Side-chain replacements in a minibinder against a peroxiredoxin

This site on a peroxiredoxin from Brevibacteriaceae posed a mixed chemical problem. Its loops and helical face offered aromatic rings, a proline and several alanines, with charged and polar groups among them. A binder had to cover the greasy surface while compensating any polar group that it shielded from water.

Target sequence: MTVVRLAAGDAAPPFDLDSGQGPRLTLEELERDHSRLLLVFYPFAFSPVCDSELAELAGMQEELAATGTGVAAISTDPKYALAAFAAERDLRFPLLSDFWPHGATAQAYGTFDDSRGTALRGTFLIRQGRLLAAEVGPAGQARDFRAFLAARSPHH

Starting minibinder, 79 residues: MQIFKFQYGDYVWYVVETGSSKNEEDLEELKKKFPNAEEVFFDEDERAYVLKFRNKKTGKKYYRGKAASFEDLKKIIER

The predicted pose of the binder on its target:
């Protein structure tokens, strides 16, 4: 019944998720080496829209590093599928598995699609455990990550 | 049951999510039904059964589907 809607200033829900490329990661660990974290939810690996979006993020890594922005992406795929996805697409940022409890992290962030059992296209910018920005978009429409980040420039 | 099939390394992987904790009878049934799987185990963190088959990489990279039973799963894996 209650729909979770997060906004700037809210506490970022914590998590402890398996990653496709390594050990489990917490929100706190992801924030450790960056001034802010771009957290990207997407419906599932290997889909055309997800491919283009994650390739865009991979191509933005120098740009993101220049602003102290880390990246992690979350879907409800099992960690083994995410490992295959990251290897095939040469994705260097963490891909986190919200597989079990299924969709629990996406649900806490208000970006879970109950009807499909997958994440919506939620985009969150986090600093010191609090949201700087939050947007949740429909599953079928690609996001504009540069526009999202431009609204929250560190110099703005 | 949700089924995720993908190719990684020298294996074709199937991850089978049942929504339940580990069931030893189900694990033994899976091992019996798939004697050609190199590994069959339950992953506690994923709450899913994992089957790994060593074979040549052919077919689709990734498949997401559903099965009504382990017998249905066998038909999906063997087609």
């Amino acid at each position: 019944m209650t729909v979770v809607r997060l906004a700037a200033g809210d506490a970022a829900p914590p998590f402890d998720l398996d990653s496709g490329q390594g050990p489990r990661l917490t929100l706190e660990e992801l924030e450790r080496d960056h001034s802010r974290l771009l957290l990207v939810f997407y419906p599932f690996a290997f889909s055309p829209v997800c491919d283009s979006e994650l390739a865009e993020l991979a191509g933005m890594q120098e740009e993101l590093a220049a602003t102290g922005t880390g990246v992690a992406a979350i879907s409800t795929d099992p960690k083994y599928a995410l490992a295959a996805f990251a290897a095939e697409r040469d994705l260097r940022f963490p891909l986190l598995s919200d597989f079990w409890p299924h969709g629990a992290t996406a649900q806490a962030y208000g970006t879970f699609d109950d009807s499909r059992g997958t994440a919506l296209r939620g985009t969150f910018l986090i600093r010191q455990g609090r949201l700087l920005a939050a947007e949740v978009g429909p599953a079928g429409q690609a996001r504009d990550f540069r526009a999202f980040l431009a609204a929250r420039s560190p110099h703005h | 049951m949700q089924i995720f099939k993908f190719q990684y390394g020298d294996y074709v992987w199937y991850v089978v999510e049942t929504g339940s904790s580990k069931n030893e009878e189900d694990l033994e049934e899976l091992k019996k039904k798939f004697p050609n799987a190199e590994e069959v185990f339950f992953d506690e963190d994923e709450r899913a059964y994992v089957l790994k088959f060593r074979n040549k990489k052919t077919g689709k990279k990734y498949y997401r589907g559903k099965a009504a039973s382990f017998e249905d799963l066998k038909k999906i894996i063997e087609r």

The binder met this site mainly with its beta strands. All structures and effects on binding here were a prediction model's estimates, presumably reasonable but never measured. In each round, a script made replacements in the template, meaning the best binder so far, and only improvements were carried forward.

1. The first round combined p.Tyr8His, p.Glu17Asp and p.Ser20Gly. Binder Tyr8 had rested on target Ala83 and Ala84, and Glu17 on target Phe99, while Ser20 had no steady partner. Predicted affinity was higher, and all three replacements entered the template. His8 and Asp17 kept the same partners, and Gly20 grazed target Trp100. These small differences did not explain the gain or single out a replacement.

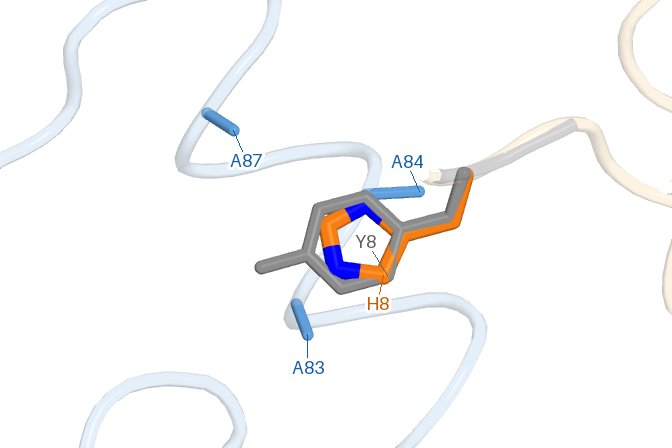
Binder p.Tyr8His, with the old side chain in gray, the new one in orange, and target Ala83, Ala84 and Ala87 in blue. The close-ups each come from a single predicted structure, whose polar contacts are dashed; only those that persist from model to model count as bonds in the text.

2. Next, p.Arg64Trp changed a fifth-strand arginine that lay against target Phe44. The variant was predicted to bind far more weakly, and it could not be placed reliably on the target. A rigid indole may not have fitted where the flexible arginine had, even beside an aromatic partner.

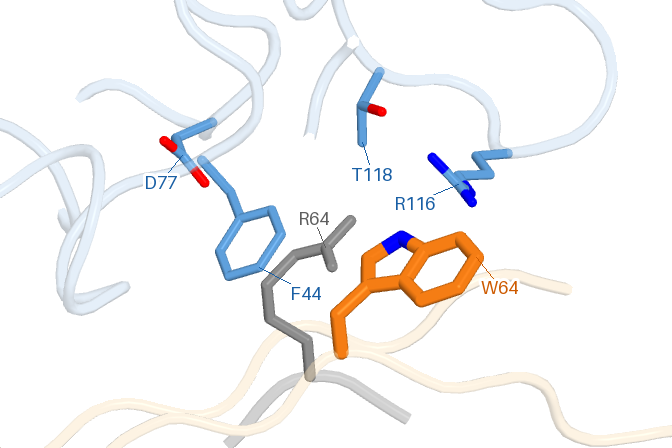
Binder p.Arg64Trp beside target Phe44, Asp77, Arg116 and Thr118.

3. This round joined p.Phe4Glu, p.Arg47Gln and p.Arg64Trp. Binder Phe4 had covered target Pro78 and Phe99, while the arginines had met target Trp100 and Phe44, respectively. The set was predicted to be very damaging, and no dependable complex emerged. Trp64 had already been costly alone, so the effects of the other two could not be read.

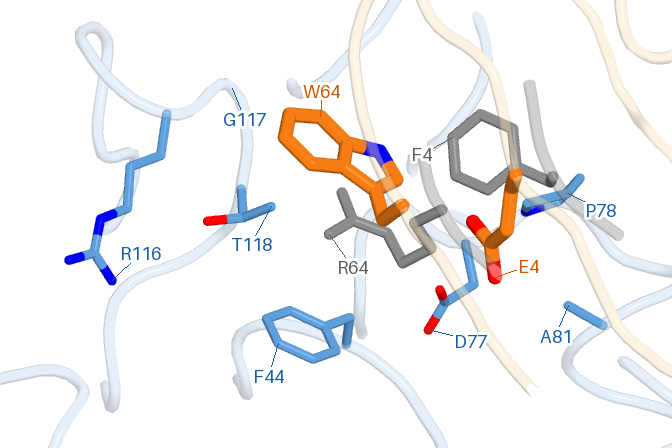
Binder p.Phe4Glu and p.Arg64Trp, with target residues including Phe44, Asp77 and Pro78.

4. The single replacement p.Arg47Ala shortened the side chain that leaned on target Trp100. Predicted affinity was much lower, and the binder's position became uncertain. Arginine can spread its long chain and flat cationic tip over an indole ring, an interaction that a methyl group probably could not replace.

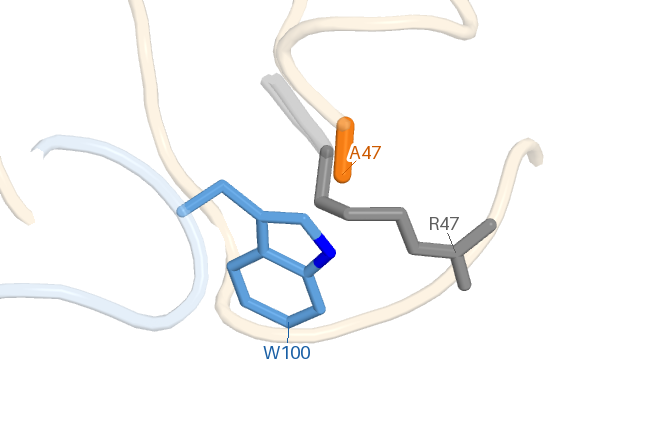
Binder p.Arg47Ala next to target Trp100.

5. Here p.Phe6Met, p.Ala48Ile and p.Arg64Ala came together. Binder Phe6 had touched target Tyr80 and Ala81, Ala48 target Phe99, and Arg64 target Phe44. The combination was predicted to be strongly harmful. No trustworthy arrangement was found, and with three contacts to target rings altered at once, the cause stayed open.

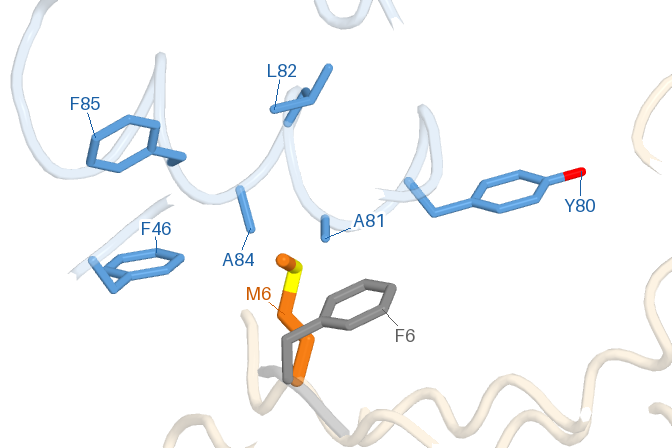
Binder p.Phe6Met, laid onto the template's pose, near target Phe46, Tyr80, Ala81 and Ala84.

6. The replacements were p.Phe6Ile, p.Glu46Lys and p.Arg47Glu. Binder Phe6 had met target Tyr80 and Ala81, and Arg47 target Trp100. Glu46, in a binder loop, had lain against target Pro78, Lys79 and Phe99 and hydrogen-bonded to the Lys79 backbone. This design was predicted to bind much more weakly and had no well-defined placement. Reversing two neighbouring charges may have upset the loop's contacts, although losing the phenyl ring could also have mattered.

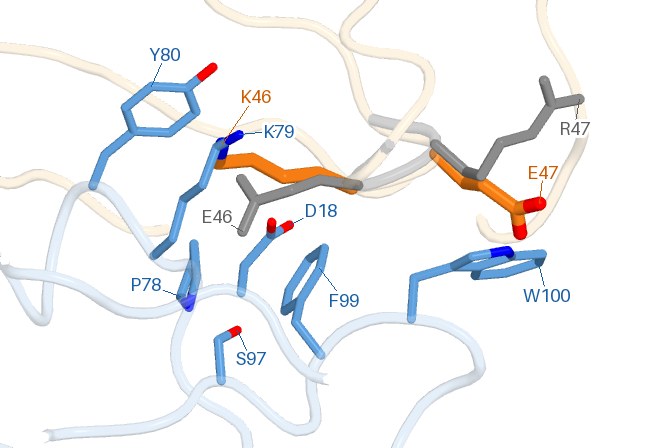
Binder p.Glu46Lys and p.Arg47Glu, overlaid on the template's pose, with target Asp18, Lys79, Phe99 and Trp100.

7. Then came p.Gly19Leu, p.Glu46Tyr and p.Arg64His. Binder Gly19 had brushed target Trp100, Glu46 had sat among target Pro78, Lys79 and Phe99, and Arg64 had reached target Phe44. Predicted affinity was far lower, with the interface unresolved. Added bulk in the loops and loss of the arginine were both plausible causes.

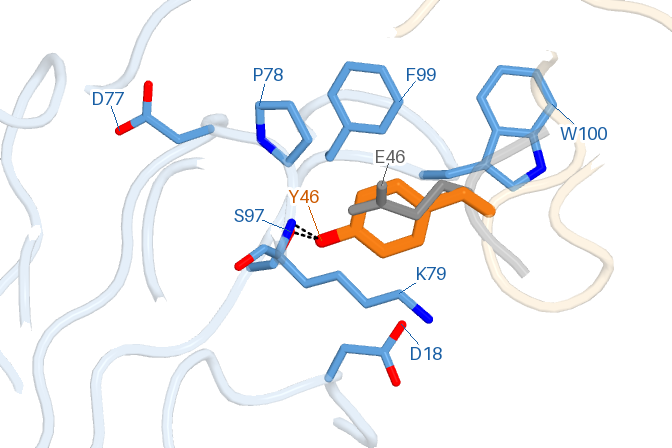
Binder p.Glu46Tyr among target Asp18, Pro78, Lys79, Ser97 and Phe99.

8. By itself, p.Glu46Asp removed one methylene from the residue touching target Pro78, Lys79 and Phe99. It was predicted to be helpful and joined the template. Asp46 kept the backbone hydrogen bond and the contacts with target Pro78 and Phe99, but no longer rested against Lys79 and sat near the like charge of target Asp18. Binder Asp45 gained contact with that aspartate, while binder Tyr62 left target Ala81. These shifts offered no clear reason for the improvement.

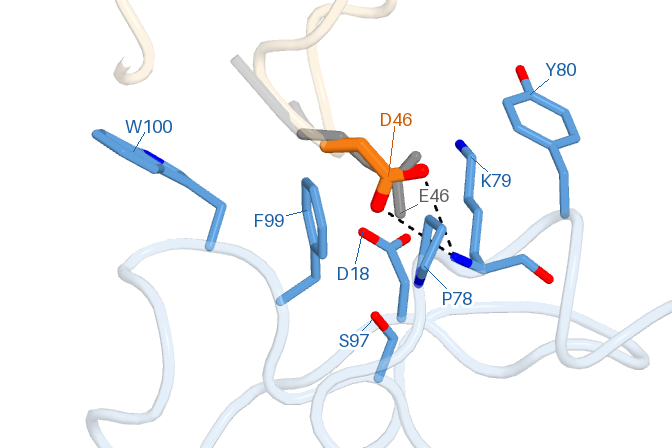
Binder p.Glu46Asp with target Asp18, Pro78, Lys79 and Phe99.

9. With p.Phe4Lys, an amine-tipped chain replaced the first-strand ring over target Pro78 and Phe99. The change was predicted to be highly damaging, and no credible binding geometry remained. This nonpolar patch probably suited a phenyl ring better than a charge that was costly to strip of water.

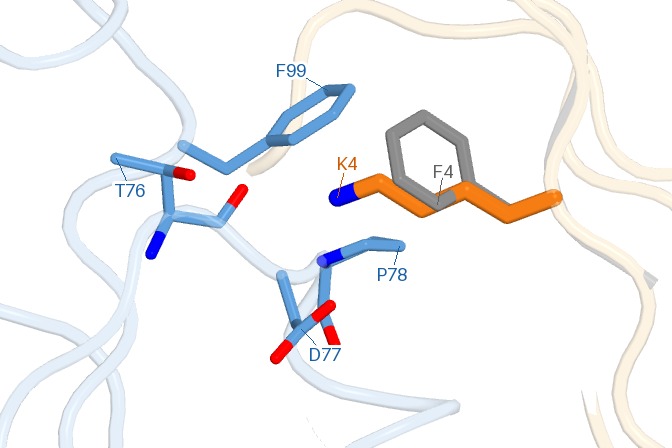
Binder p.Phe4Lys, superposed on the template's pose, with target Thr76, Asp77, Pro78 and Phe99.

10. This round brought p.Trp13Lys, p.Asp46Lys and p.Tyr62Val. Binder Trp13 had adjoined target Tyr80, and Asp46 target Pro78, Phe99 and the Lys79 backbone. Binder Tyr62 had touched target Phe46 and hydrogen-bonded to target Asp77. The variant was predicted to bind far more weakly, and its contacts could not be assigned. Removing two aromatic rings and reversing a charge could each have contributed.

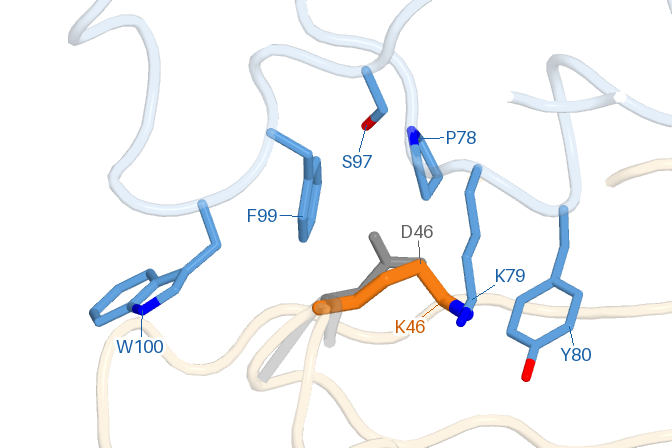
Binder p.Asp46Lys, laid onto the template's pose, beside target Pro78, Lys79, Ser97 and Phe99.

11. The script combined p.Gly20Arg, p.Phe41His and p.Asp43Ala. Binder Gly20 had skimmed target Trp100, and Phe41 and Asp43 had both touched target Tyr80. Asp43 had also hydrogen-bonded to that tyrosine and formed a salt bridge with target Lys79. Predicted affinity was much lower, and the complex was poorly defined. A weaker hold around those two target residues was one possible reason.

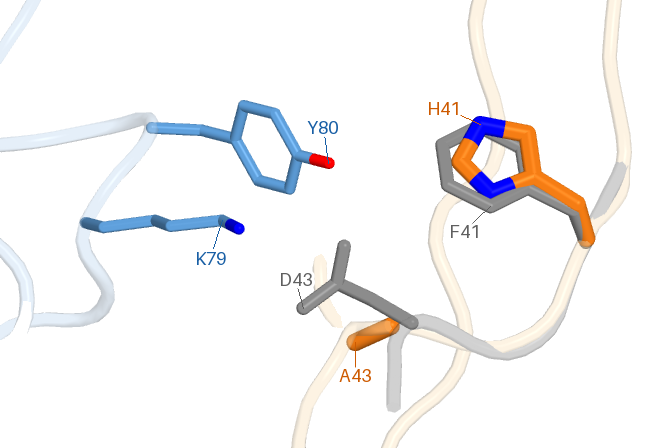
Binder p.Asp43Ala and p.Phe41His, overlaid on the template's pose, with target Lys79 and Tyr80.

12. The lone replacement p.Asp46Phe put a ring where the aspartate had met target Pro78, Phe99 and the Lys79 backbone. It was predicted to be very harmful, leaving no reliable placement. Despite its nonpolar neighbours, this position seemed to need a slimmer side chain able to accept a hydrogen bond.

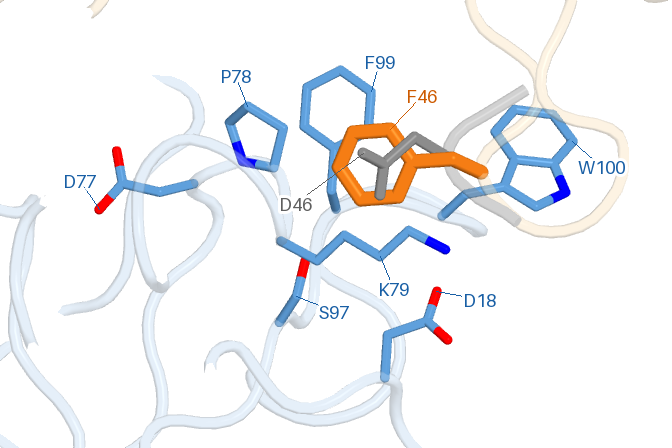
Binder p.Asp46Phe among target Asp18, Pro78, Lys79 and Phe99.

13. Next were p.Phe6Tyr, p.Asp17Lys and p.Ala48Trp. Binder Phe6 had covered target Tyr80, Ala81 and Ala84, while Asp17 and Ala48 had both touched target Phe99. Together they were predicted to be severely damaging, and the binding mode was unclear. Tryptophan may have crowded a space sized for alanine, but it was not tested alone.

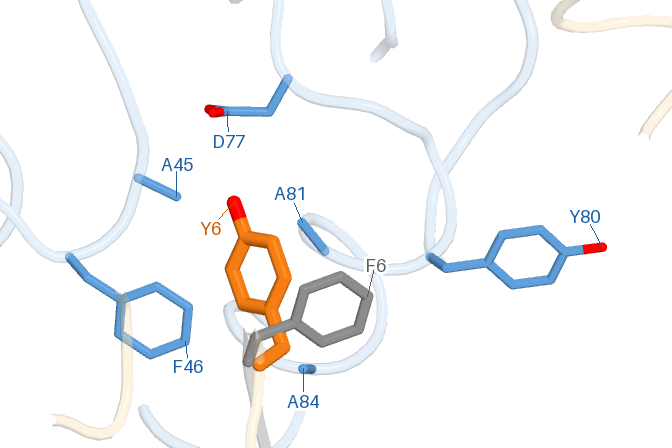
Binder p.Phe6Tyr, superposed on the template's pose, near target Phe46, Tyr80, Ala81 and Ala84.

14. On its own, p.Asp43Ala removed the carboxylate that paired with target Lys79 and hydrogen-bonded to target Tyr80. Predicted affinity was far lower. Ala43 still touched the tyrosine, but both polar links were gone, and binder Asp46 lost contact with target Pro78. Those links apparently mattered more than simple contact, and their loss could have sufficed to explain round 11.

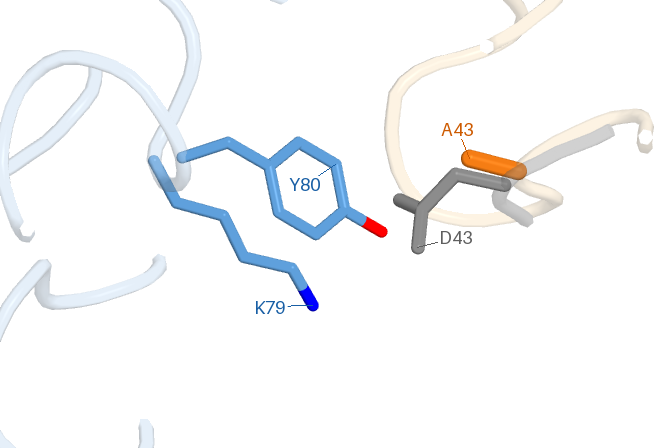
Binder p.Asp43Ala facing target Lys79 and Tyr80.

15. The round comprised p.Phe6Leu, p.Asp17Leu and p.Asp46Gly. Binder Phe6 had lain on target Tyr80, Ala81 and Ala84. Both aspartates had met target Phe99, and Asp46 also target Pro78 and the Lys79 backbone. The design was predicted to bind much more weakly, with no convincing fit. A looser loop or a missing ring might have been responsible, though the effects could not be separated.

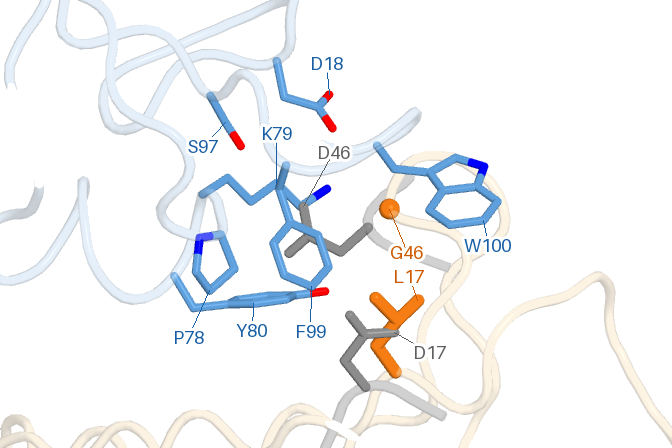
Binder p.Asp46Gly and p.Asp17Leu with target Pro78, Lys79, Phe99 and Trp100.

16. Here p.Phe4Trp accompanied p.Gly20Met and p.Ala48Gly. Binder Phe4 had covered target Pro78 and Phe99, Gly20 had grazed target Trp100, and Ala48 had touched target Phe99. The trio was predicted to be strongly harmful, and the binder's orientation was uncertain. Changed side-chain sizes may have spoiled a close fit around the target's rings.

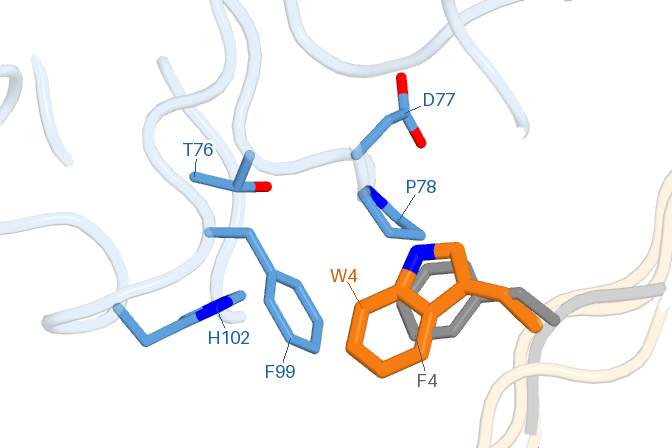
Binder p.Phe4Trp near target Asp77, Pro78, Phe99 and His102.

17. The replacement p.Tyr62Leu exchanged the phenol that touched target Phe46 and hydrogen-bonded to target Asp77. Predicted affinity was much lower. Leu62 lost both interactions and met target Phe44 instead, while binder His8 gained a hydrogen bond to target Glu88. Hydrophobicity alone seemed insufficient here, although the roles of ring and hydroxyl were not distinguished.

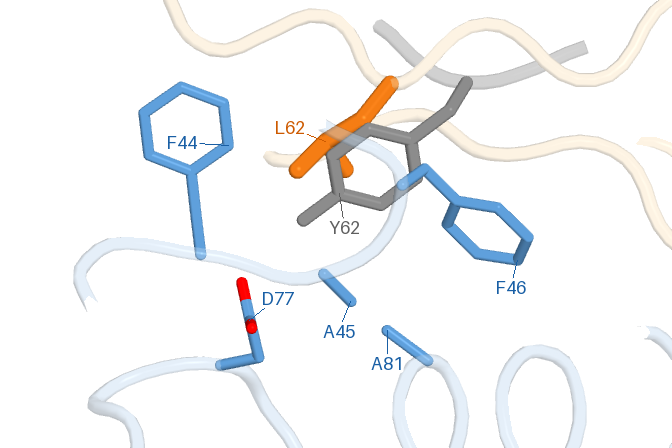
Binder p.Tyr62Leu with target Phe44, Ala45, Phe46, Asp77 and Ala81.

18. With p.Asp46Gln, a neutral amide replaced the acid that sat near target Asp18 and met target Pro78, Phe99 and the Lys79 backbone. The variant was predicted to bind far more tightly and became the template. Gln46 kept those contacts, rested against Lys79 and added hydrogen bonds to target Asp18 and Ser97. Binder Asp45 lost its contact with target Asp18 and a salt bridge to target Lys79. The amide probably outweighed these losses by donating as well as accepting hydrogen bonds, which neither carboxylate could do, while also removing a repulsion.

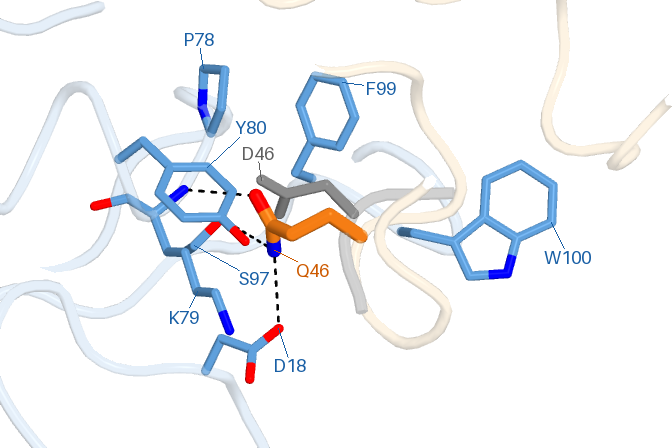
Binder p.Asp46Gln among target Asp18, Pro78, Lys79, Ser97 and Phe99.

19. The replacement p.Lys61Pro altered a loop residue with no steady target partner in the template. It was predicted to be advantageous and was kept. Pro61 settled against target Phe46, and binder His8 regained contact with target Ala83. The proline ring likely supplied nonpolar surface for the phenylalanine and may also have stiffened the loop.

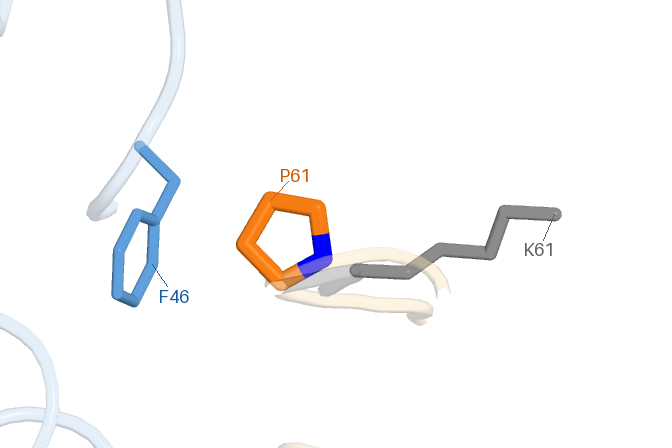
Binder p.Lys61Pro beside target Phe46.

The best design overall came from round 19 and carried p.Tyr8His, p.Glu17Asp, p.Ser20Gly, p.Glu46Gln and p.Lys61Pro relative to the start. Its predicted affinity was far higher than the starting binder's, and its interface was modelled with confidence.

Final sequence: MQIFKFQHGDYVWYVVDTGGSKNEEDLEELKKKFPNAEEVFFDEDQRAYVLKFRNKKTGKPYYRGKAASFEDLKKIIER

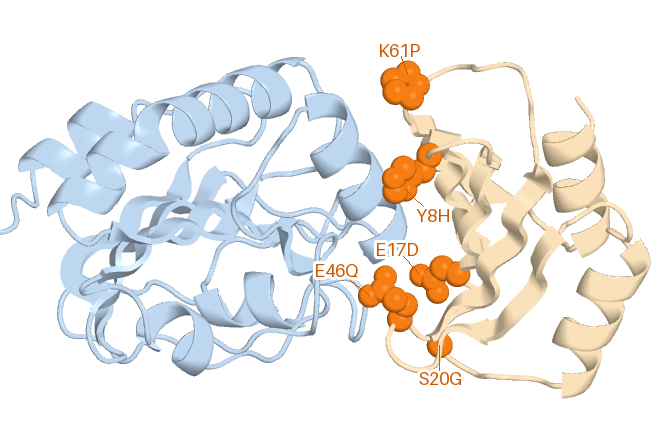
The whole final complex, with the target in pale blue, the binder in pale orange and side chains that differ from the start as orange spheres.

The predictions favored a binder that covered the target's rings and answered the polar groups between them. Single replacements pointed to Phe4 over target Pro78 and Phe99, and to long arginines at binder positions 47 and 64 against target Trp100 and Phe44. They also favored a carboxylate at 43 for target Lys79 and Tyr80, and a tyrosine at 62 for target Phe46 and Asp77. The clearest gains came from glutamine at 46, bonding to target Asp18, Ser97 and the Lys79 backbone, and proline at 61 against target Phe46. Binder Phe6, Trp13, Phe41 and Val50 surrounded target Tyr80, but their individual worth was untested.

The predictions disfavored a charge at binder position 4, an aromatic ring at 46, tryptophan at 64, an aliphatic residue at 62, and trimming 43 or 47 to alanine. Even on this ring-rich surface, the largest predicted improvement came from a well-placed polar side chain.